Our target was a ubiquitin-like domain-containing protein from Caenorhabditis japonica, possibly just one domain of it. The site lay mainly across its strands, where aromatic and charged side chains mingled, with a helix and loops at the margins.

The target sequence: HMSNEVFFEVRRQKSHYYLDAEEHQTVMDLKRMLAGITKVHSADTMELWKLDEEGGKTQLLHDNAQLSECGYSAQNAKVSFGNFI

The starting design, a 93-residue minibinder: MRELLEAEEERFMKIFYGIADGELSDEEFEEFTRRFFRIYDRLSREERKRLLRRFIRILEVIYRDVEETDEEELRGTILSLMIFLERMLKRLQ

Structure prediction before any mutation:
């Protein structure tokens, strides 16, 4: 039963990170998960971008937004992990 | 059913080792994701548990091989996949 969960494939350079979250969680929650996995990036300095099916960045995801507000539901989601400078 | 799973498991083992070697393209990761869910959605609850446990065990072995290297991108990819599969397994029980 995965009705409220969203699967994310987060891309950074050659890396692919796989996360699951609930629709009510926030973009900052995703950043914190990524910070925990990557160890070298801070959630405060990450930029997450929504990707279209061709891998193009379409929307910068804001920290306080709920994942449902970004248009994600219980389906696969693609997010690009950008940061710096 | 068991013979089908064995063939698909071998295909996924190739993918996991390709990840460990740093050889998968973005397109190959996307195909892995589609194929995984296509198969997983057709499995019974017990077959899903068995598949997840097997994949997690394989990834744990691979993770040990890359854990002490300086290949951060490979470690992160493998670790995130292990965590993801473990969370899926928990949702079944």
């Amino acid at each position: 039963h995965m009705s409220n969960e969203v699967f994310f494939e987060v891309r950074r350079q050659k890396s692919h990170y796989y996360l699951d979250a609930e629709e009510h969680q926030t973009v900052m929650d995703l950043k914190r998960m990524l910070a925990g996995i990557t160890k070298v990036h801070s959630a405060d300095t990450m930029e997450l971008w929504k990707l279209d099916e061709e891998g193009g960045k379409t929307q910068l995801l804001h920290d306080n937004a709920q994942l449902s507000e970004c248009g994600y539901s219980a389906q696969n989601a693609k997010v690009s992990f950008g940061n710096f400078i | 059913m068991r013979e089908l799973l064995e063939a698909e498991e071998e295909r996924f083992m190739k993918i996991f080792y390709g990840i460990a070697d740093g050889e998968l393209s973005d397109e190959e990761f996307e195909e892995f994701t589609r194929r995984f869910f296509r198969i997983y959605d057709r499995l019974s609850r017990e077959e899903r548990k068995r598949l997840l446990r097997r994949f997690i065990r394989i990834l744990e072995v691979i993770y040990r091989d890359v854990e002490e290297t300086d290949e951060e991108e490979l470690r992160g990819t493998i670790l995130s996949l292990m965590i993801f599969l473990e969370r899926m397994l928990k949702r079944l029980q």

The binder's fourth helix lay along the target strand running from Ser15 to Asp20, while its second helix reached the target's His16 and Phe7. Every structure and change in binding here was predicted by computation, and none was measured. Substitutions were always in the binder, each made on the best design so far.

## Mutant 1: Phe29Tyr/Ser80Gln

Phe29Tyr/Ser80Gln ranked worse than the start. In helix 2, Phe29 had rested against the target's His16. In helix 4, Ser80 had fitted against the target's Tyr17 and Ile37 and hydrogen-bonded to the backbone of Tyr18. Both side chains grew and the mutant could not be placed reliably, but this pair alone could not tell us which was responsible.

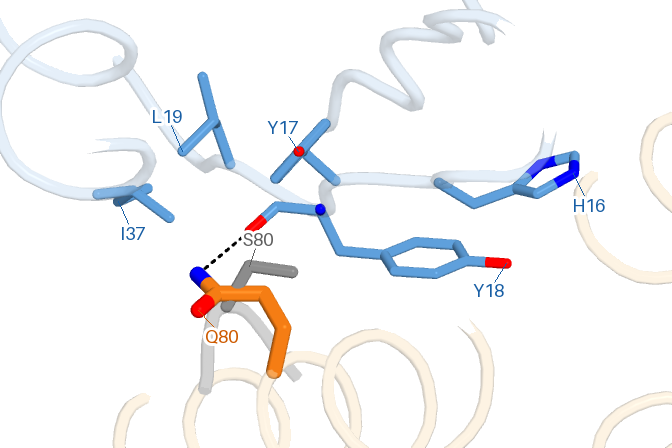
Ser80Gln near His16, Tyr17, Tyr18, Leu19 and Ile37, with the old side chain gray, the new one orange and target residues blue. The close-ups each come from a single predicted structure, whose polar contacts are dashed; the text counts only contacts that most of the models share.

## Mutant 2: Phe29Glu/Glu73Ser

With Phe29Glu/Glu73Ser, predicted binding was weaker. A carboxylate replaced the ring beside the target's His16, and helix 4 lost the glutamate that had touched the target's Ser15. The binding geometry became uncertain, and either substitution could have contributed.

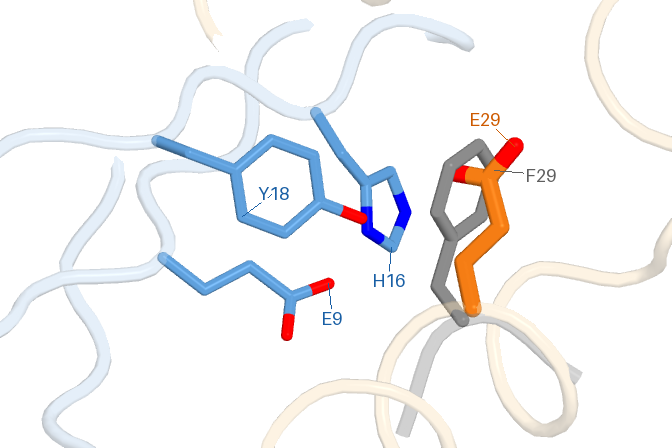
Phe29Glu with the target's Glu9, His16 and Tyr18.

## Mutant 3: Thr77Leu

Thr77Leu also ranked worse. Thr77, in helix 4, had touched the target's His16 and hydrogen-bonded to its backbone. Leucine has no polar side-chain group to make such a bond, which may explain why no dependable complex emerged.

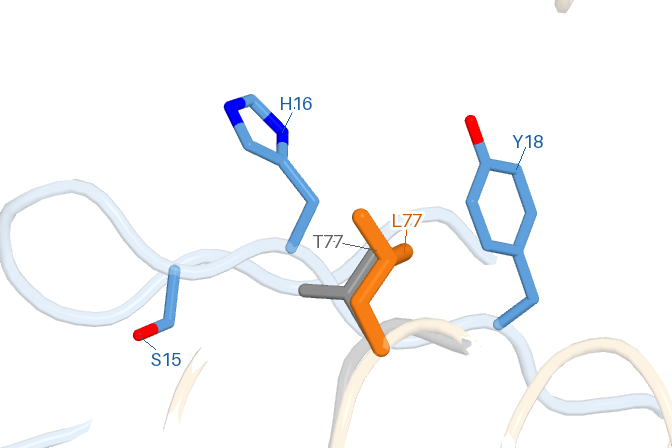
Thr77Leu beside the target's Ser15, His16 and Tyr18.

## Mutant 4: Phe29Lys

Phe29Lys weakened predicted binding. A flexible, charged chain took the place of the flat ring against the target's His16, and the binder's position became unclear. Perhaps this design depended on that ring for packing.

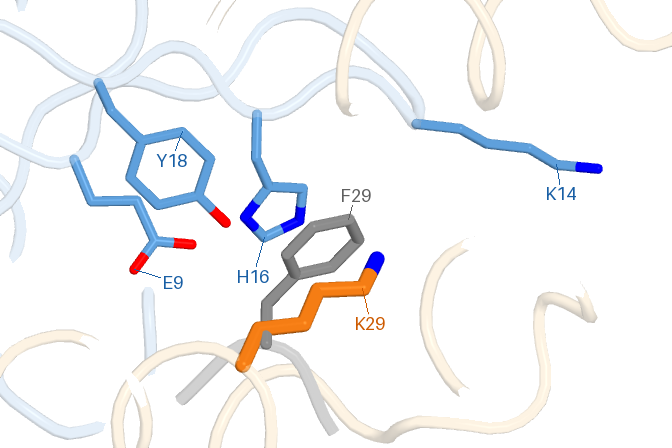
Phe29Lys among the target's Glu9, Lys14, His16 and Tyr18.

## Mutant 5: Arg87Gln

Arg87Gln ranked about the same and was not kept. Glutamine still touched the target's Asp20 from helix 4, but lacked the charge for arginine's salt bridge. Meanwhile, the binder's Met88 met the target's Phe7, and its Arg91 formed a salt bridge with Glu22, possibly making up the difference.

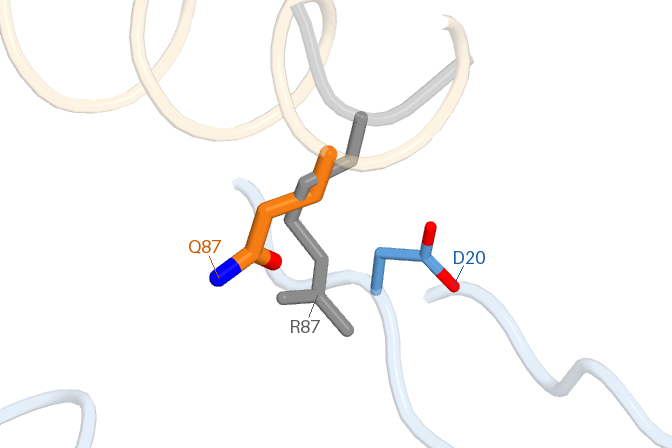
Arg87Gln next to the target's Asp20.

## Mutant 6: Ser80Asn

For Ser80Asn, predicted binding was weaker, and no convincing arrangement was found. Asparagine can form hydrogen bonds, but it is bulkier than serine. I would infer that there was little room between the target's Tyr17, Ile37 and the Tyr18 backbone.

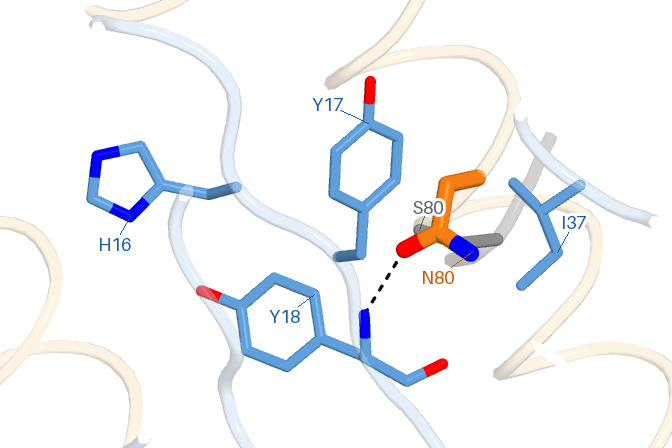
Ser80Asn with the target's His16, Tyr17, Tyr18 and Ile37.

## Mutant 7: Asp26Pro

Asp26Pro ranked below the start. Asp26, in helix 2, had touched and hydrogen-bonded to the target's His16. Proline removed that bonding group and constrained the backbone, and either effect might have been why the mutant lacked a well-defined placement.

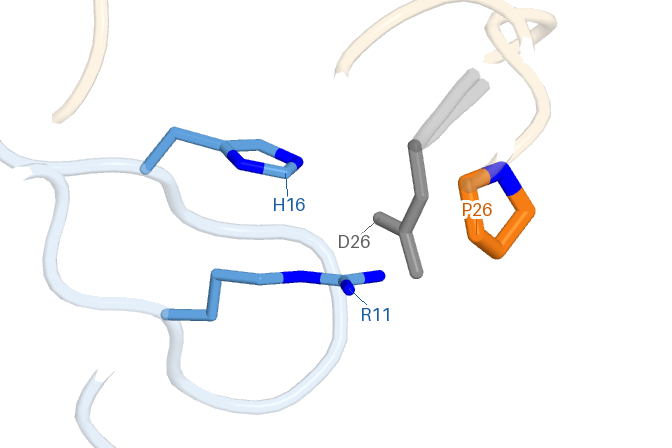
Asp26Pro near the target's Arg11 and His16.

## Mutant 8: Phe29Tyr

Phe29Tyr on its own ranked better and became the best design so far. Tyrosine kept an aromatic ring against the target's His16. Its hydroxyl showed no new hydrogen bond, so the contacts did not explain the gain. The result did, however, point to Ser80Gln as the trouble in the first mutant.

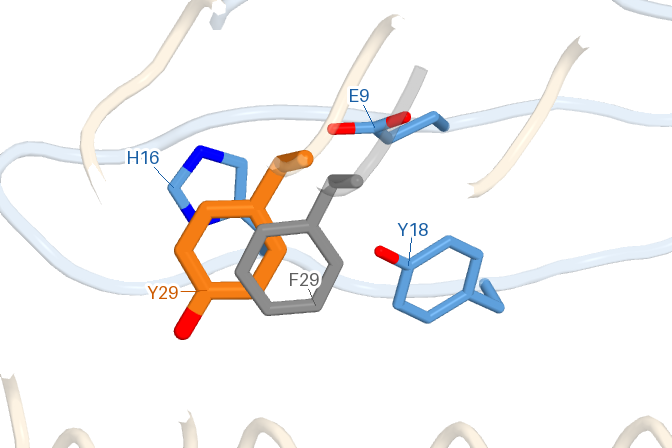
Phe29Tyr beside the target's Glu9, His16 and Tyr18.

## Mutant 9: Leu81Ala

Leu81Ala gave weaker predicted binding than the Tyr29 design. Leu81, in helix 4, had pressed against the target's Tyr18. With only a methyl group left, the complex could not be modelled with confidence, suggesting that this ring needed a substantial hydrophobic partner.

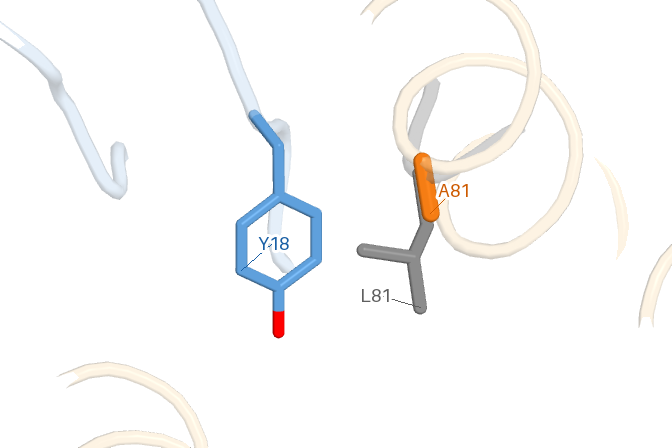
Leu81Ala facing the target's Tyr18.

## Mutant 10: Phe84Leu

Phe84Leu ranked far better, and it was carried forward with Tyr29. From helix 4, phenylalanine had touched the target's Phe7, Tyr18, Leu19 and Asp20, and leucine kept all but Leu19 in this model. The binder's Ser80 gained packing against Tyr18, while its Thr33 lost touch with Val79. The smaller hydrophobic side chain may have let the helix settle more comfortably onto the strands.

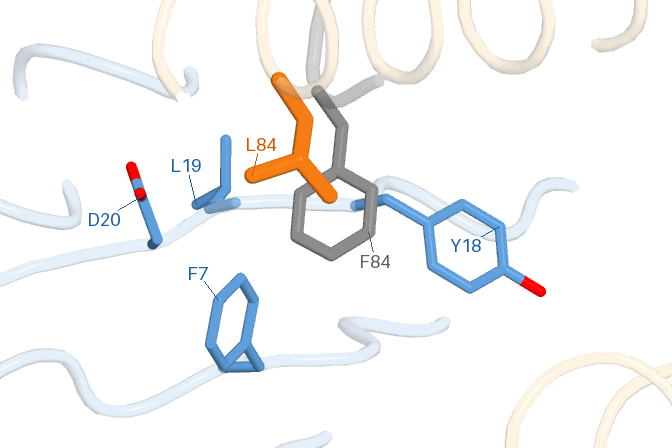
Phe84Leu against the target's Phe7, Tyr18, Leu19 and Asp20.

## Mutant 11: Tyr29Lys

Tyr29Lys ranked worse than the Tyr29/Leu84 design. Tyrosine had by now reached both His16 and Tyr18 on the target, whereas lysine touched only His16. The binder's Asp26 gained packing on His16, and its Thr33 and Glu73 hydrogen-bonded to Glu9 and Ser15, respectively, but these apparently did not compensate for the ring.

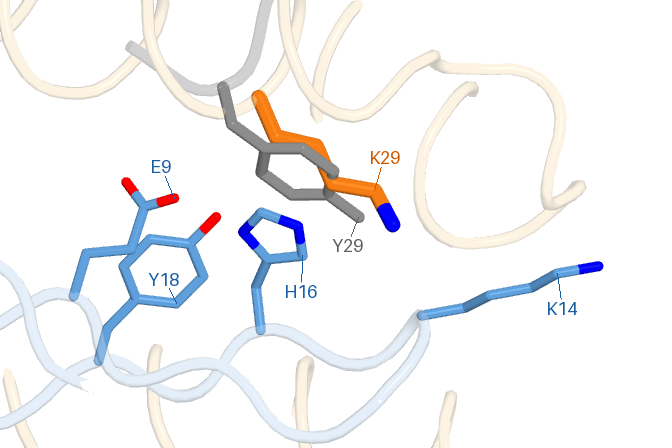
Tyr29Lys with the target's Glu9, Lys14, His16 and Tyr18.

## Mutant 12: Glu73His

Glu73His left predicted binding essentially unchanged and was set aside. Histidine kept glutamate's contact with the target's Ser15 and added Lys14. The binder's Thr33 regained Val79, but its Asp26 lost the hydrogen bond to His16, so gains and losses may have balanced.

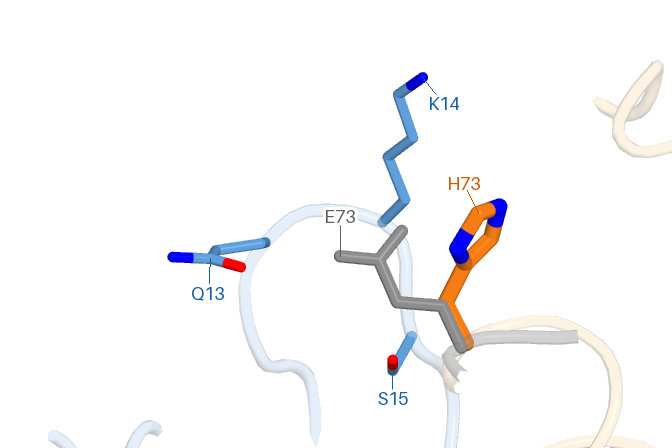
Glu73His near the target's Gln13, Lys14 and Ser15.

## Mutant 13: Ser80Pro

With Ser80Pro, predicted binding was far weaker, and the binder had no trustworthy position. Serine had nestled against the target's Tyr17, Tyr18 and Ile37, bonding to the Tyr18 backbone. Proline lacked the hydroxyl and probably distorted helix 4 as well.

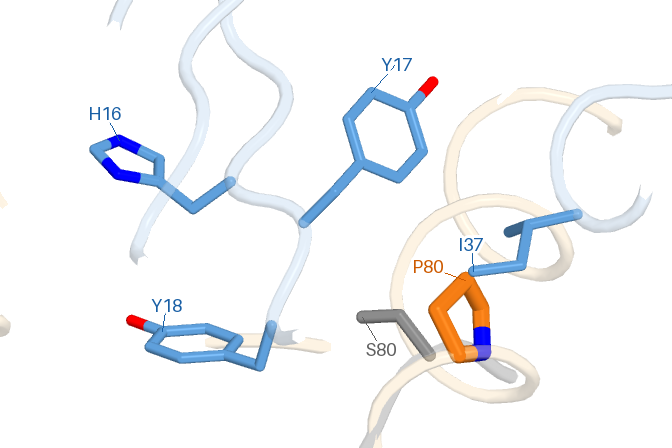
Ser80Pro laid onto the earlier design's pose, with the target's His16, Tyr17, Tyr18 and Ile37.

## Mutant 14: Asp26Ser/Thr77Gln

Asp26Ser/Thr77Gln ranked better, and both substitutions joined Tyr29 and Leu84 in the best design so far. Ser26 gave up aspartate's hydrogen bond to the target's His16 and made no consistent contact. Gln77 kept threonine's packing and backbone hydrogen bond at His16, and also reached Ser15 and Tyr17. That longer polar reach was a plausible benefit, but neither substitution was tested alone.

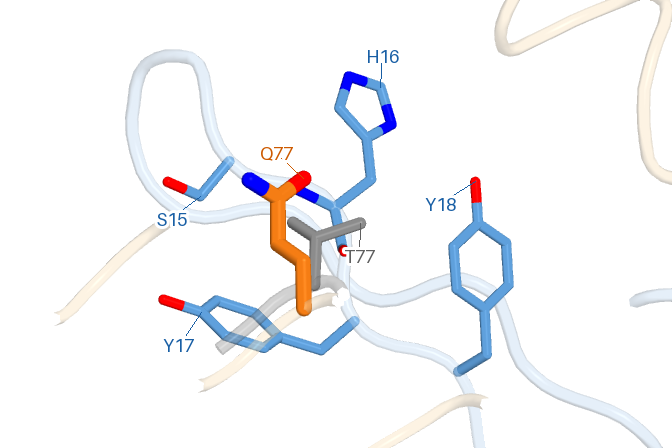
Thr77Gln along the target's Ser15, His16, Tyr17 and Tyr18.

## Mutant 15: Tyr29Lys

On this new background, Tyr29Lys ranked about level, and tyrosine stayed. Lysine touched the target's His16, as tyrosine had, and added a hydrogen bond to the Lys14 backbone. The binder's Ser26 and Glu30 also engaged His16, Ser26 with a hydrogen bond, while Thr33 and Leu84 lost the contacts they then had with Tyr18 and Leu19. The cost of losing the ring seemed to depend on its surroundings.

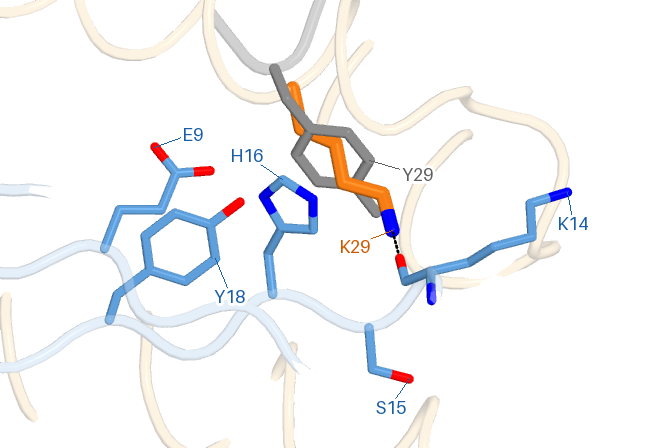
Tyr29Lys among the target's Glu9, Lys14, Ser15, His16 and Tyr18.

## Mutant 16: Lys49Ile

Lys49Ile made no real difference to the ranking and was not adopted. This position lay in helix 3, where neither the charged nor the hydrophobic side chain made lasting contact with the target.

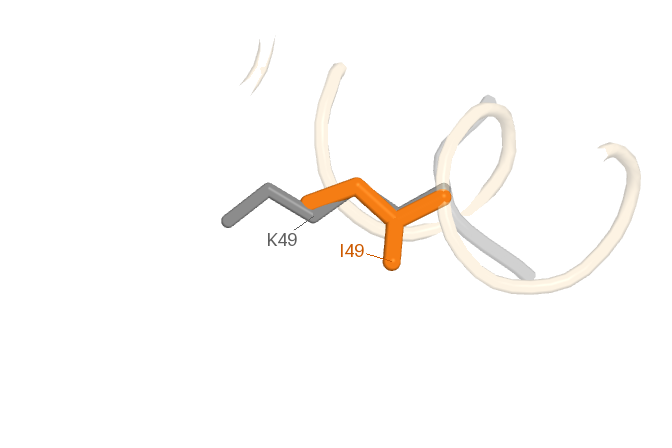
Lys49Ile, with no target residue close enough to be drawn.

## Mutant 17: Arg91Met

Arg91Met ranked far worse. Near the end of helix 4, arginine had formed salt bridges with the target's Glu5 and Asp20, whereas neutral methionine kept only the packing on Glu5. The binder's Glu73 gained a hydrogen bond to Ser15, and its Leu84 lost Leu19. The missing positive charge was the likeliest cause of the drop.

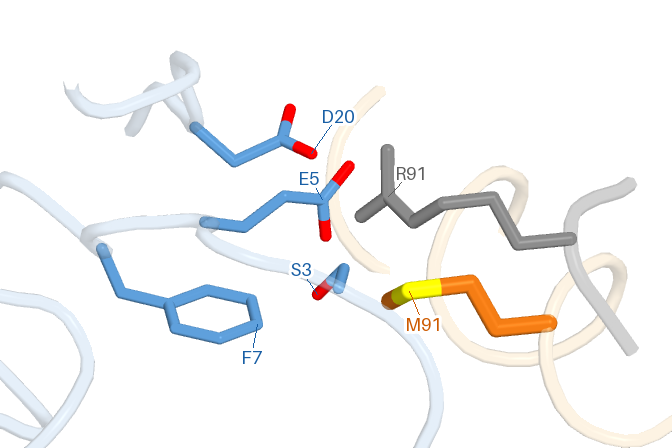
Arg91Met with the target's Ser3, Glu5, Phe7 and Asp20.

## The best design and what the target favored

The best design overall was mutant 14, carrying Asp26Ser/Phe29Tyr/Thr77Gln/Phe84Leu. It ranked far better than the start, and its interface was predicted with confidence.

Its sequence: MRELLEAEEERFMKIFYGIADGELSSEEYEEFTRRFFRIYDRLSREERKRLLRRFIRILEVIYRDVEETDEEELRGQILSLMILLERMLKRLQ

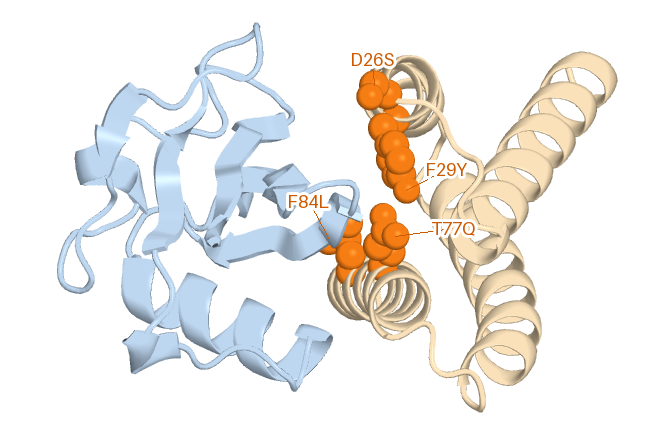
The final complex, with the target pale blue, the binder pale orange and side chains that differ from the start as orange spheres.

So what did the predictions favor? Along helix 4, they favored polar side chains where the binder met the target's strand backbone: glutamine at 77, in company with Ser26, and a small serine at 80. They favored hydrophobic packing over the target's Tyr18 and Phe7, with Leu81 retained and leucine rather than phenylalanine at 84. They also favored a positive Arg91 facing the target's Glu5 and Asp20, while the salt bridge from Arg87 appeared more dispensable.

On helix 2, tyrosine was the preferred residue at 29, against the target's His16, although lysine matched it in the final background. The binder's Phe32, Thr33, Phe37 and Met88 added packing and its Asp41 paired with the target's Lys78, but none of these was varied.

The substitutions the predictions argued against were proline at 26 or 80, a larger amide at 80, hydrophobic leucine at 77, a shortened side chain at 81 and, especially, loss of the charge at 91.